Tuning a nanobody against a Paenibacillus UPF0102 protein

The target is JCM16418_3821, a UPF0102 family protein from the bacterium Paenibacillus. The site is the exposed side of a helix, together with the strands and loops that flank it.

Target sequence: MTDGTHRNDNRKQKGAAAEEAAYQYLLSQGYLLKDRNWRCRSGELDLVMEYDDWLIFIEVRSRGSNVRYGTAAESVDMRKIRQVRGTAEVYLHYKQTKNKNIRFDFIAVQFNADLTIASLEHIENAF

Starting nanobody (VHH): EVQLVESGGGLVQAGGSLRLFCAASGFTVGDYNVAWLRQAPGKRREWVAMIWSDGSTIYADSVKDRFTISRDNAKNTVSLQMNSLKPEDTAIYFCAAIKPNFGGKEQGEVHWGQGTQVTVSS

Computed backbone of the complex, before any changes:
Amino acid sequence: MTDGTHRNDNRKQKGAAAEEAAYQYLLSQGYLLKDRNWRCRSGELDLVMEYDDWLIFIEVRSRGSNVRYGTAAESVDMRKIRQVRGTAEVYLHYKQTKNKNIRFDFIAVQFNADLTIASLEHIENAF
Amino acid sequence: EVQLVESGGGLVQAGGSLRLFCAASGFTVGDYNVAWLRQAPGKRREWVAMIWSDGSTIYADSVKDRFTISRDNAKNTVSLQMNSLKPEDTAIYFCAAIKPNFGGKEQGEVHWGQGTQVTVSS
């Protein structure tokens, strides 16, 4: 479709690369995979992992050196937060998950210009 | 047979340095993402540093600027250079190798070493 700009290519690559980096980071700490990119009508869950009897929904974002955060970014994050929480409820229903502690985490991955990883921040109980 | 073996641990005085090695056999270490973790007695395992197959590295804040993770593909090893050691760095150090799993839904395979003891005396 329309993927002719350098910026669009970087965004697709960064999204997929950020998710993989987050996944590998979590595996290295003993997290176990339950699902990736799980979809339903209400949205998508990036990573669903299990750790220490918790079921953890992880939202993954890439950020570059030029990305700024502010009130407008917080507003978008709130809408996404509601979407992720709603999608997680659908997930729990479809998987018939019972008596599970759940947690919502955020992972931000910062990339260098050459798309190698510059940093990774993991915020437990982010929302 | 796939094996990951740590070495290089020992007793060192605070302010000193040690270099740990993580030697892989049965697989090519450069195709994997490799992490160092550590565990002090009675504490949870703590992530220390990671090197991805593409050469990217990241570090825990507690060790940033003191530790350096690197890979030697010819020797099929990953190493952790630890400088300016503190008593708080005392722990058993483990390496873990994780096969990249781009978009797969199966549980990723993680290989663990047995660990090597680092003791930093004051």

All structures and binding effects here are computed predictions, not laboratory measurements. Residues are numbered sequentially along each chain, without an antibody scheme. Each round modifies the best design so far, and only improvements carry forward.

In round 1, Pro100Gly/Phe102Ile/Gln107Asp greatly diminishes predicted binding. All three sit in the binder's CDR3 loop, where Pro100 grazes target Glu20 and Gln24, Phe102 rests against Glu20, and Gln107 packs against target Leu32 and Leu33 while hydrogen bonding to the Leu33 backbone. The variant has no reliable pose, so its new contacts are unknown.

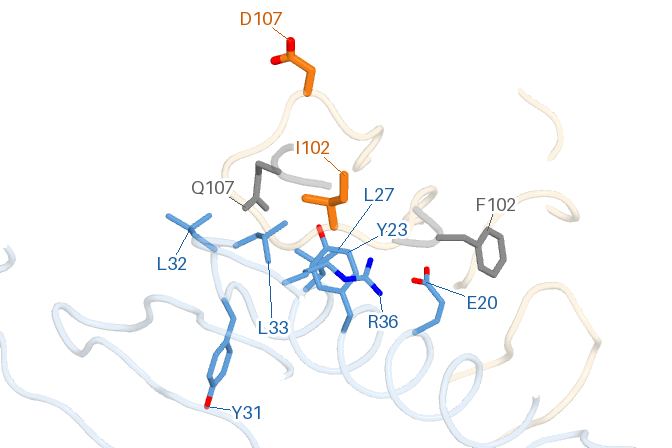
Phe102Ile and Gln107Asp on the earlier pose near target Glu20, Leu32 and Leu33, with old side chains gray, new ones orange and target residues blue. Only one of the repeated predictions is pictured each time, with dashes for its possible hydrogen bonds; the text goes by what most predictions agree on, which may be fewer bonds.

Round 2 tries Pro100Leu, and predicted affinity falls sharply. Proline only brushes target Glu20 and Gln24, yet with leucine the binder cannot be placed confidently. Proline's ring restricts the backbone, so its job may be to hold CDR3 in shape.

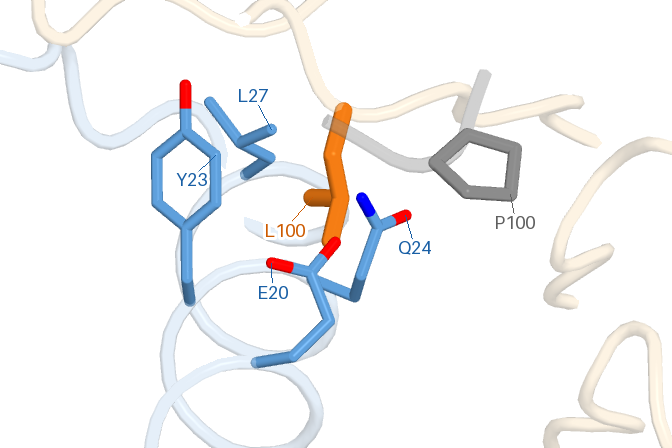
Pro100Leu on the earlier pose, beside target Glu20 and Gln24.

The Ile98Thr/Gly104Tyr mutant of round 3 is expected to bind far less tightly than the best design so far. In CDR3, Ile98 lies against target Gln24, Leu27 and Ser28, while Gly104 skims Leu33 and Arg36. No dependable pose emerges. Threonine offers less hydrophobic surface and tyrosine may crowd the loop, so either could be responsible.

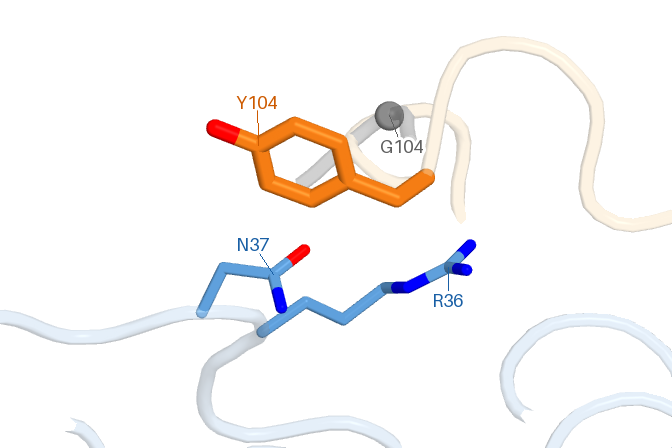
Gly104Tyr on the earlier pose, near target Arg36 and Asn37.

Applied in round 4, Pro100Asp/Gly108Ala strongly disfavors modelled binding, leaving the pose unresolved. Besides removing the proline, it adds a methyl group at CDR3's Gly108, whose backbone hydrogen bonds to target Tyr23. Aspartate might also be repelled by target Glu20.

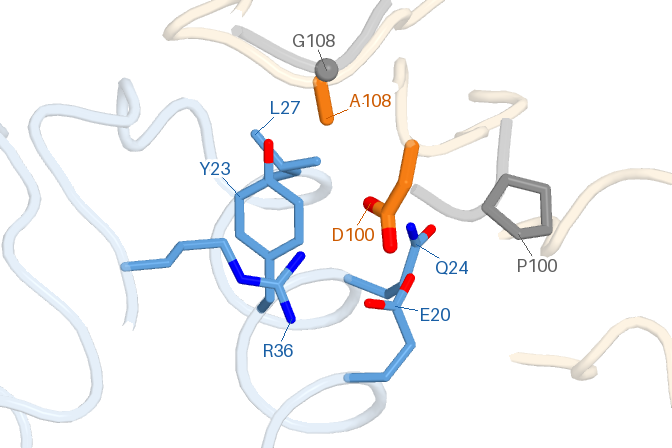
Pro100Asp/Gly108Ala on the earlier pose, with target Glu20, Tyr23 and Gln24.

In round 5, the binder bearing Asn33Arg/Phe102His is predicted to underperform the best design so far. Asn33, in CDR1, originally hydrogen bonds to target Gln24. The variant docks differently, with its arginine bonding to target Asn125 and its histidine grazing target Ala73 and Ala126. The long arginine may not fit where asparagine meets the helix, though it is not tested alone.

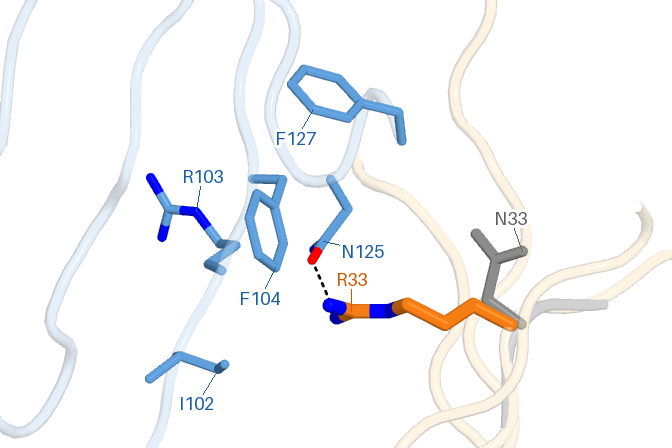
Asn33Arg near target Asn125 and Phe127, with the old binder laid onto the new pose.

With Asn33Ser/Lys105Met/Glu106Met in round 6, computed binding appears much diminished, and no pose is trustworthy. Serine may be too short to keep Asn33's bond to target Gln24. The methionines remove two CDR3 charges that lightly touch the target, Lys105 at Leu33, Asp35 and Arg36, and Glu106 at Tyr23 and Leu33.

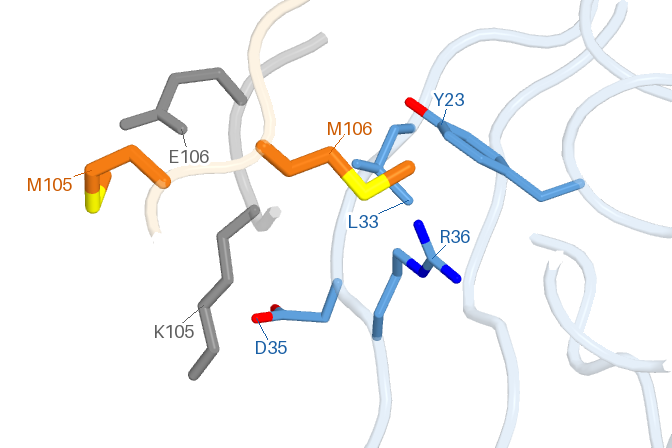
Lys105Met and Glu106Met on the earlier pose, near target Tyr23, Leu33, Asp35 and Arg36.

Round 7 brings Ile58Tyr/Gln107Phe, and predicted affinity drops steeply. Ile58, in CDR2, sits against target Ser119, and binder Gln107 bonds to the target's Leu33 backbone, which a phenylalanine side chain cannot do. Both rings also add bulk, but there is no credible pose to show what matters most.

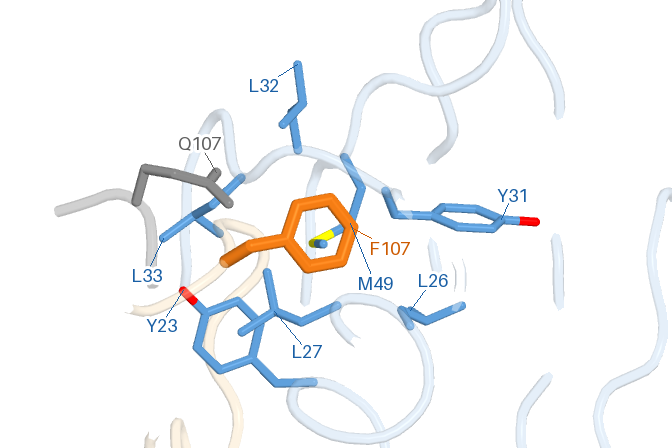
Gln107Phe on the earlier pose, beside target Leu27, Leu32 and Leu33.

The Trp52Ile/Gly103Glu/Gln107Leu mutant of round 8 is expected to bind much more weakly, and it finds no settled pose. It removes the CDR2 ring covering target Ala21 and Ile117, puts an acid where CDR3 skims target Glu20 and Arg36, and again discards the Gln107 amide. Each is a plausible cost.

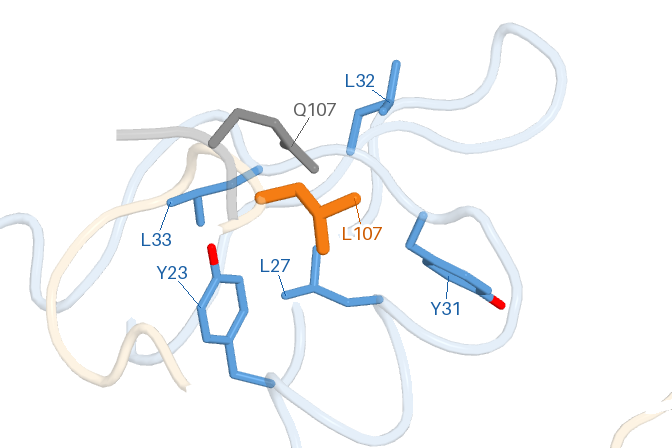
Gln107Leu on the earlier pose, beside target Leu32 and Leu33.

In round 9, Ile98His/Gly104Asp heavily disfavors predicted binding, and the binder's placement is uncertain. Histidine's polar ring may fit poorly where Ile98 meets target Gln24, Leu27 and Ser28, while aspartate could restrict the flexible stretch beside target Arg36.

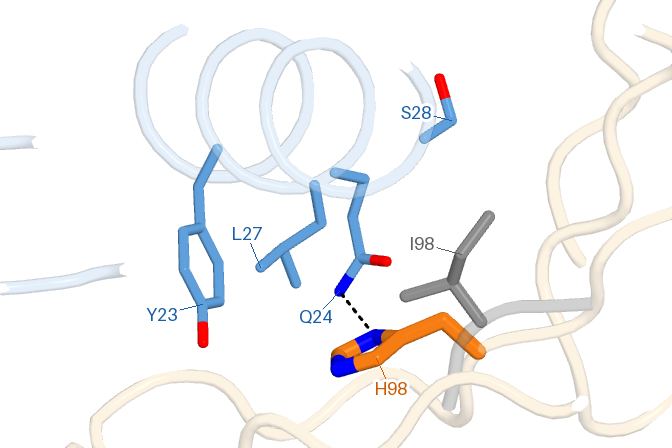
Ile98His with target Gln24, Leu27 and Ser28.

The binder bearing Trp52Phe, in round 10, is predicted to outperform the best design so far. Phenylalanine covers the same target residues as tryptophan, Ala21 and Ile117, so the contacts alone do not explain the gain. The smaller ring may sit more comfortably on this hydrophobic patch. Phe52 carries forward.

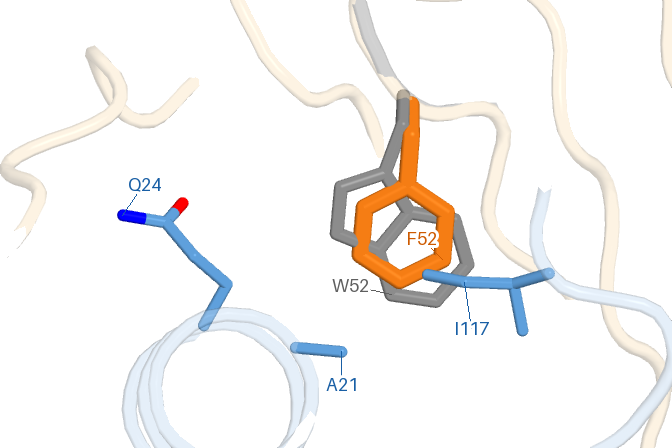
Trp52Phe with target Ala21, Gln24 and Ile117.

With Ile98Thr in round 11, modelled binding appears greatly diminished. Threonine hydrogen bonds to target Gln24 and still meets Leu27, but gives up isoleucine's packing against Gln24 and Ser28. Binder Met50 also loses its contact with Gln24, and binder Glu106 its backbone bond to target Tyr23. In this design, the new bond apparently does not repay the losses.

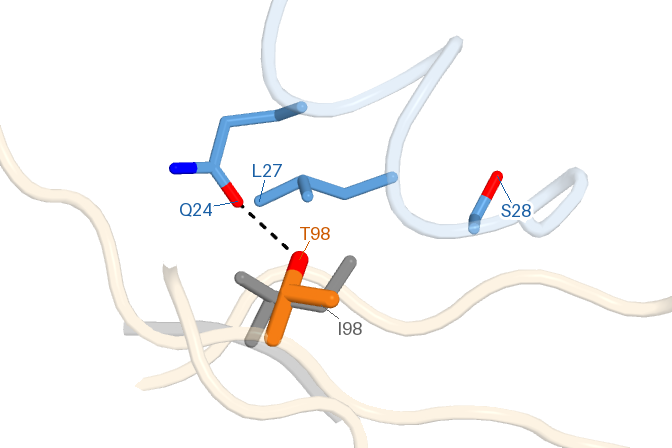
Ile98Thr with target Gln24, Leu27 and Ser28.

Round 12 tests Ala35Met/Phe52Ser/Asn101Arg, and predicted affinity is far lower, with no reliable pose. Serine strips away the ring on target Ala21 and Ile117. Methionine adds bulk where CDR1's Ala35 grazes target Ser28, and arginine might disturb the backbone bonds from CDR3's Asn101 to target Glu20 and Arg36.

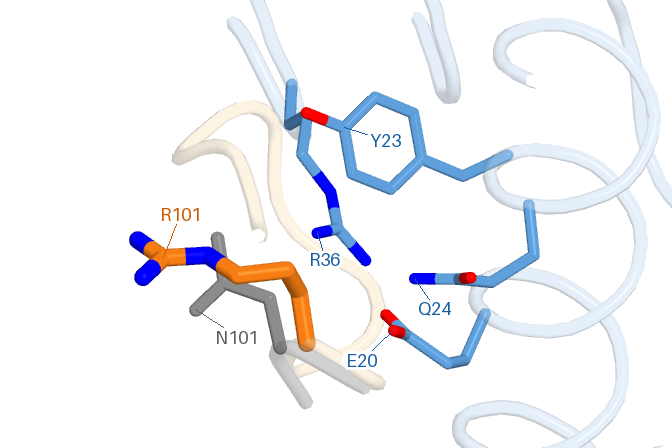
Asn101Arg on the earlier pose, near target Glu20, Tyr23 and Arg36.

The Phe52Tyr/Ile98Thr/Phe102Leu mutant of round 13 is expected to bind far less tightly. The pose shifts: binder Tyr52 leaves target Ala21 and Ile117 and only brushes Gln24, Thr98 keeps just target Leu27, and Leu102 scarcely reaches target Glu20. Binder Glu106 loses its bond to target Tyr23. Tyrosine's hydroxyl may suit the hydrophobic patch poorly, but Ile98Thr is already costly alone.

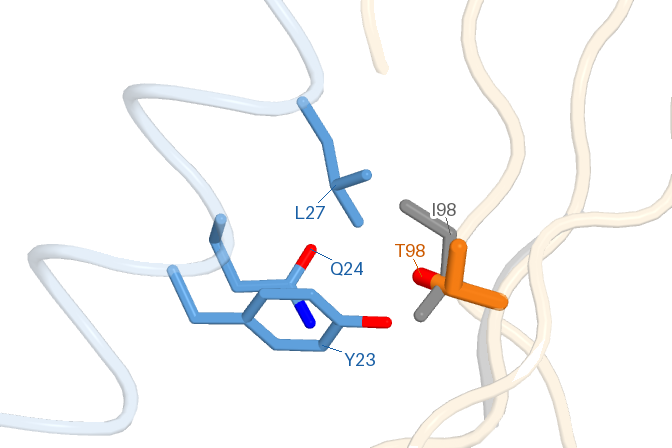
Ile98Thr near target Tyr23, Gln24 and Leu27, with the old binder laid onto the new pose.

Applied in round 14, Ile58Leu/Pro100Gln/Glu106Tyr strongly disfavors computed binding. Beforehand, binder Ile58 rests on target Ser119 and Leu120, and the Glu106 backbone bonds to target Tyr23. Afterward the binder cannot be placed with confidence. Given round 2, losing the proline could be enough.

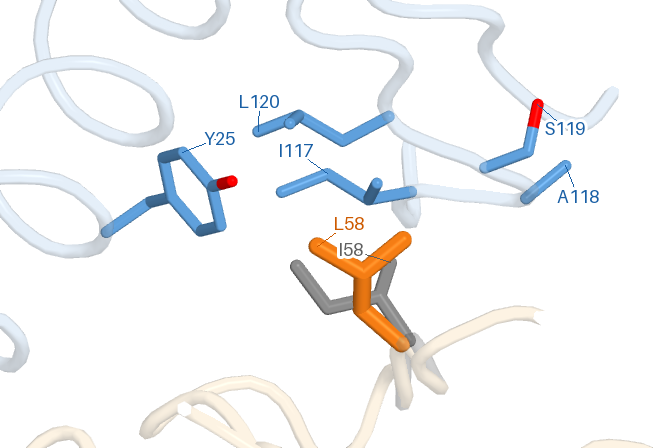
Ile58Leu on the earlier pose, near target Tyr25, Ser119 and Leu120.

In round 15, the binder bearing Asp54Thr/Ile98Val is predicted to beat the best design so far. Valine keeps the packing against target Gln24, Leu27 and Ser28, while CDR2 position 54 goes from grazing target Thr116 to no steady contact. Binder Asn101 now meets target Tyr23, and the backbones of Phe102 and Gly103 bond to target Glu20, replacing Phe102's packing there. The smaller valine may let CDR3 settle, though neither substitution is isolated. Both carry forward.

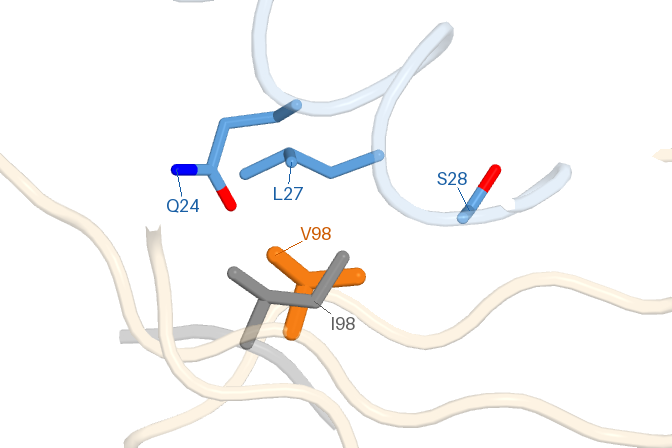
Ile98Val with target Gln24, Leu27 and Ser28.

With Val98Thr in round 16, predicted binding is much diminished. The pose shifts, and threonine leaves the helix to bond with the backbone of target Ile117. Binder Met50 loses target Tyr25, and binder Gly104 and Glu106 lose their backbone bonds to target Arg36 and Tyr23. Valine and threonine are similar in size, which points to polarity as the cost in this setting.

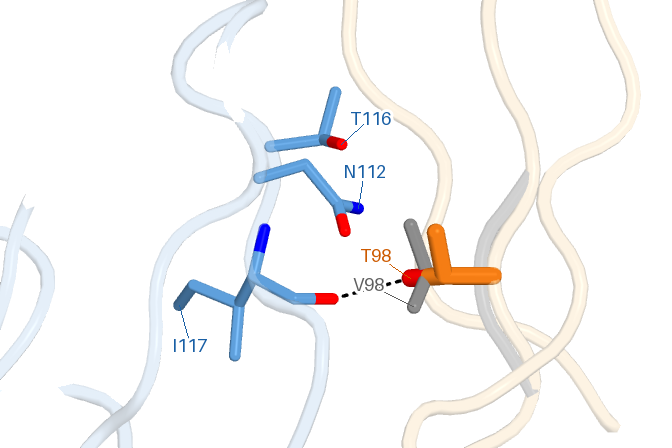
Val98Thr near target Thr116 and Ile117, with the old binder laid onto the new pose.

Round 17 combines Thr54Asn/Val98Thr/Phe102Tyr, and predicted affinity rises. Here Thr98 keeps valine's packing against target Leu27 and Ser28 and hydrogen bonds to Gln24. Binder position 54 still has no steady contact, Tyr102 retains the backbone bond to target Glu20, and Glu106 loses its bond to target Tyr23. Comparison with round 16 implies that Asn54, Tyr102 or both make threonine workable, though their contacts do not show how. All three are kept.

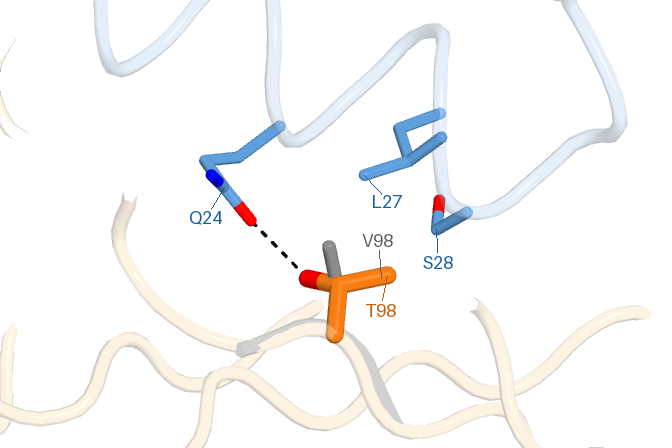
Val98Thr with target Gln24, Leu27 and Ser28.

This is the best design overall. It differs from the start by Trp52Phe/Asp54Asn/Ile98Thr/Phe102Tyr and is predicted to bind far better, with a confidently modelled interface.

Final sequence: EVQLVESGGGLVQAGGSLRLFCAASGFTVGDYNVAWLRQAPGKRREWVAMIFSNGSTIYADSVKDRFTISRDNAKNTVSLQMNSLKPEDTAIYFCAATKPNYGGKEQGEVHWGQGTQVTVSS

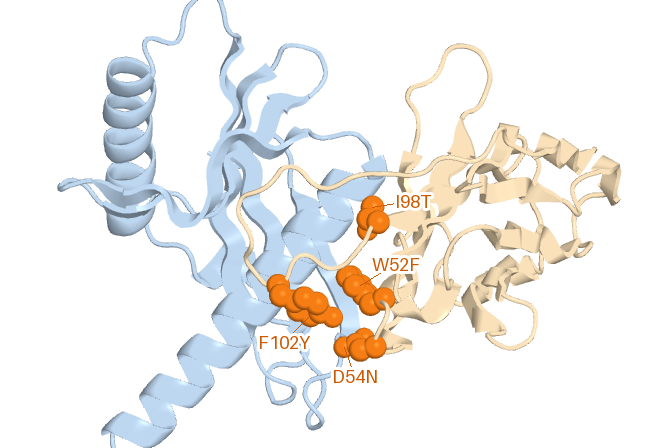
The final complex, with the target pale blue, the binder pale orange and side chains that differ from the start as orange spheres.

The predictions favor a binder that covers the target helix with hydrophobic side chains and surrounds it with hydrogen bonds. Binder framework residues Leu37, Trp47 and Trp112 together cover target Tyr25, Ser28 and Gln29, while binder Asn33, Thr98 and the Lys99 backbone bond to target Gln24. In CDR2, phenylalanine is the favored residue at 52, against target Ala21 and Ile117, and Ser56 and Ile58 hold the target stretch from Ile117 to Leu120.

At binder position 98, the predictions favor a compact, branched side chain against target Leu27 and Ser28. Valine serves, whereas threonine helps only in the design that also has Asn54 and Tyr102. Much of CDR3 binds through its backbone, to target Glu20, Tyr23 and Arg36, which argues for keeping Pro100 and the glycines at 103, 104 and 108, along with the Gln107 amide that reaches target Leu33. The clearest changes to avoid are replacing Pro100 and introducing Thr98 alone. Replacing the glycines, Asn33 or Gln107 also looks risky, though that evidence comes only from combined substitutions.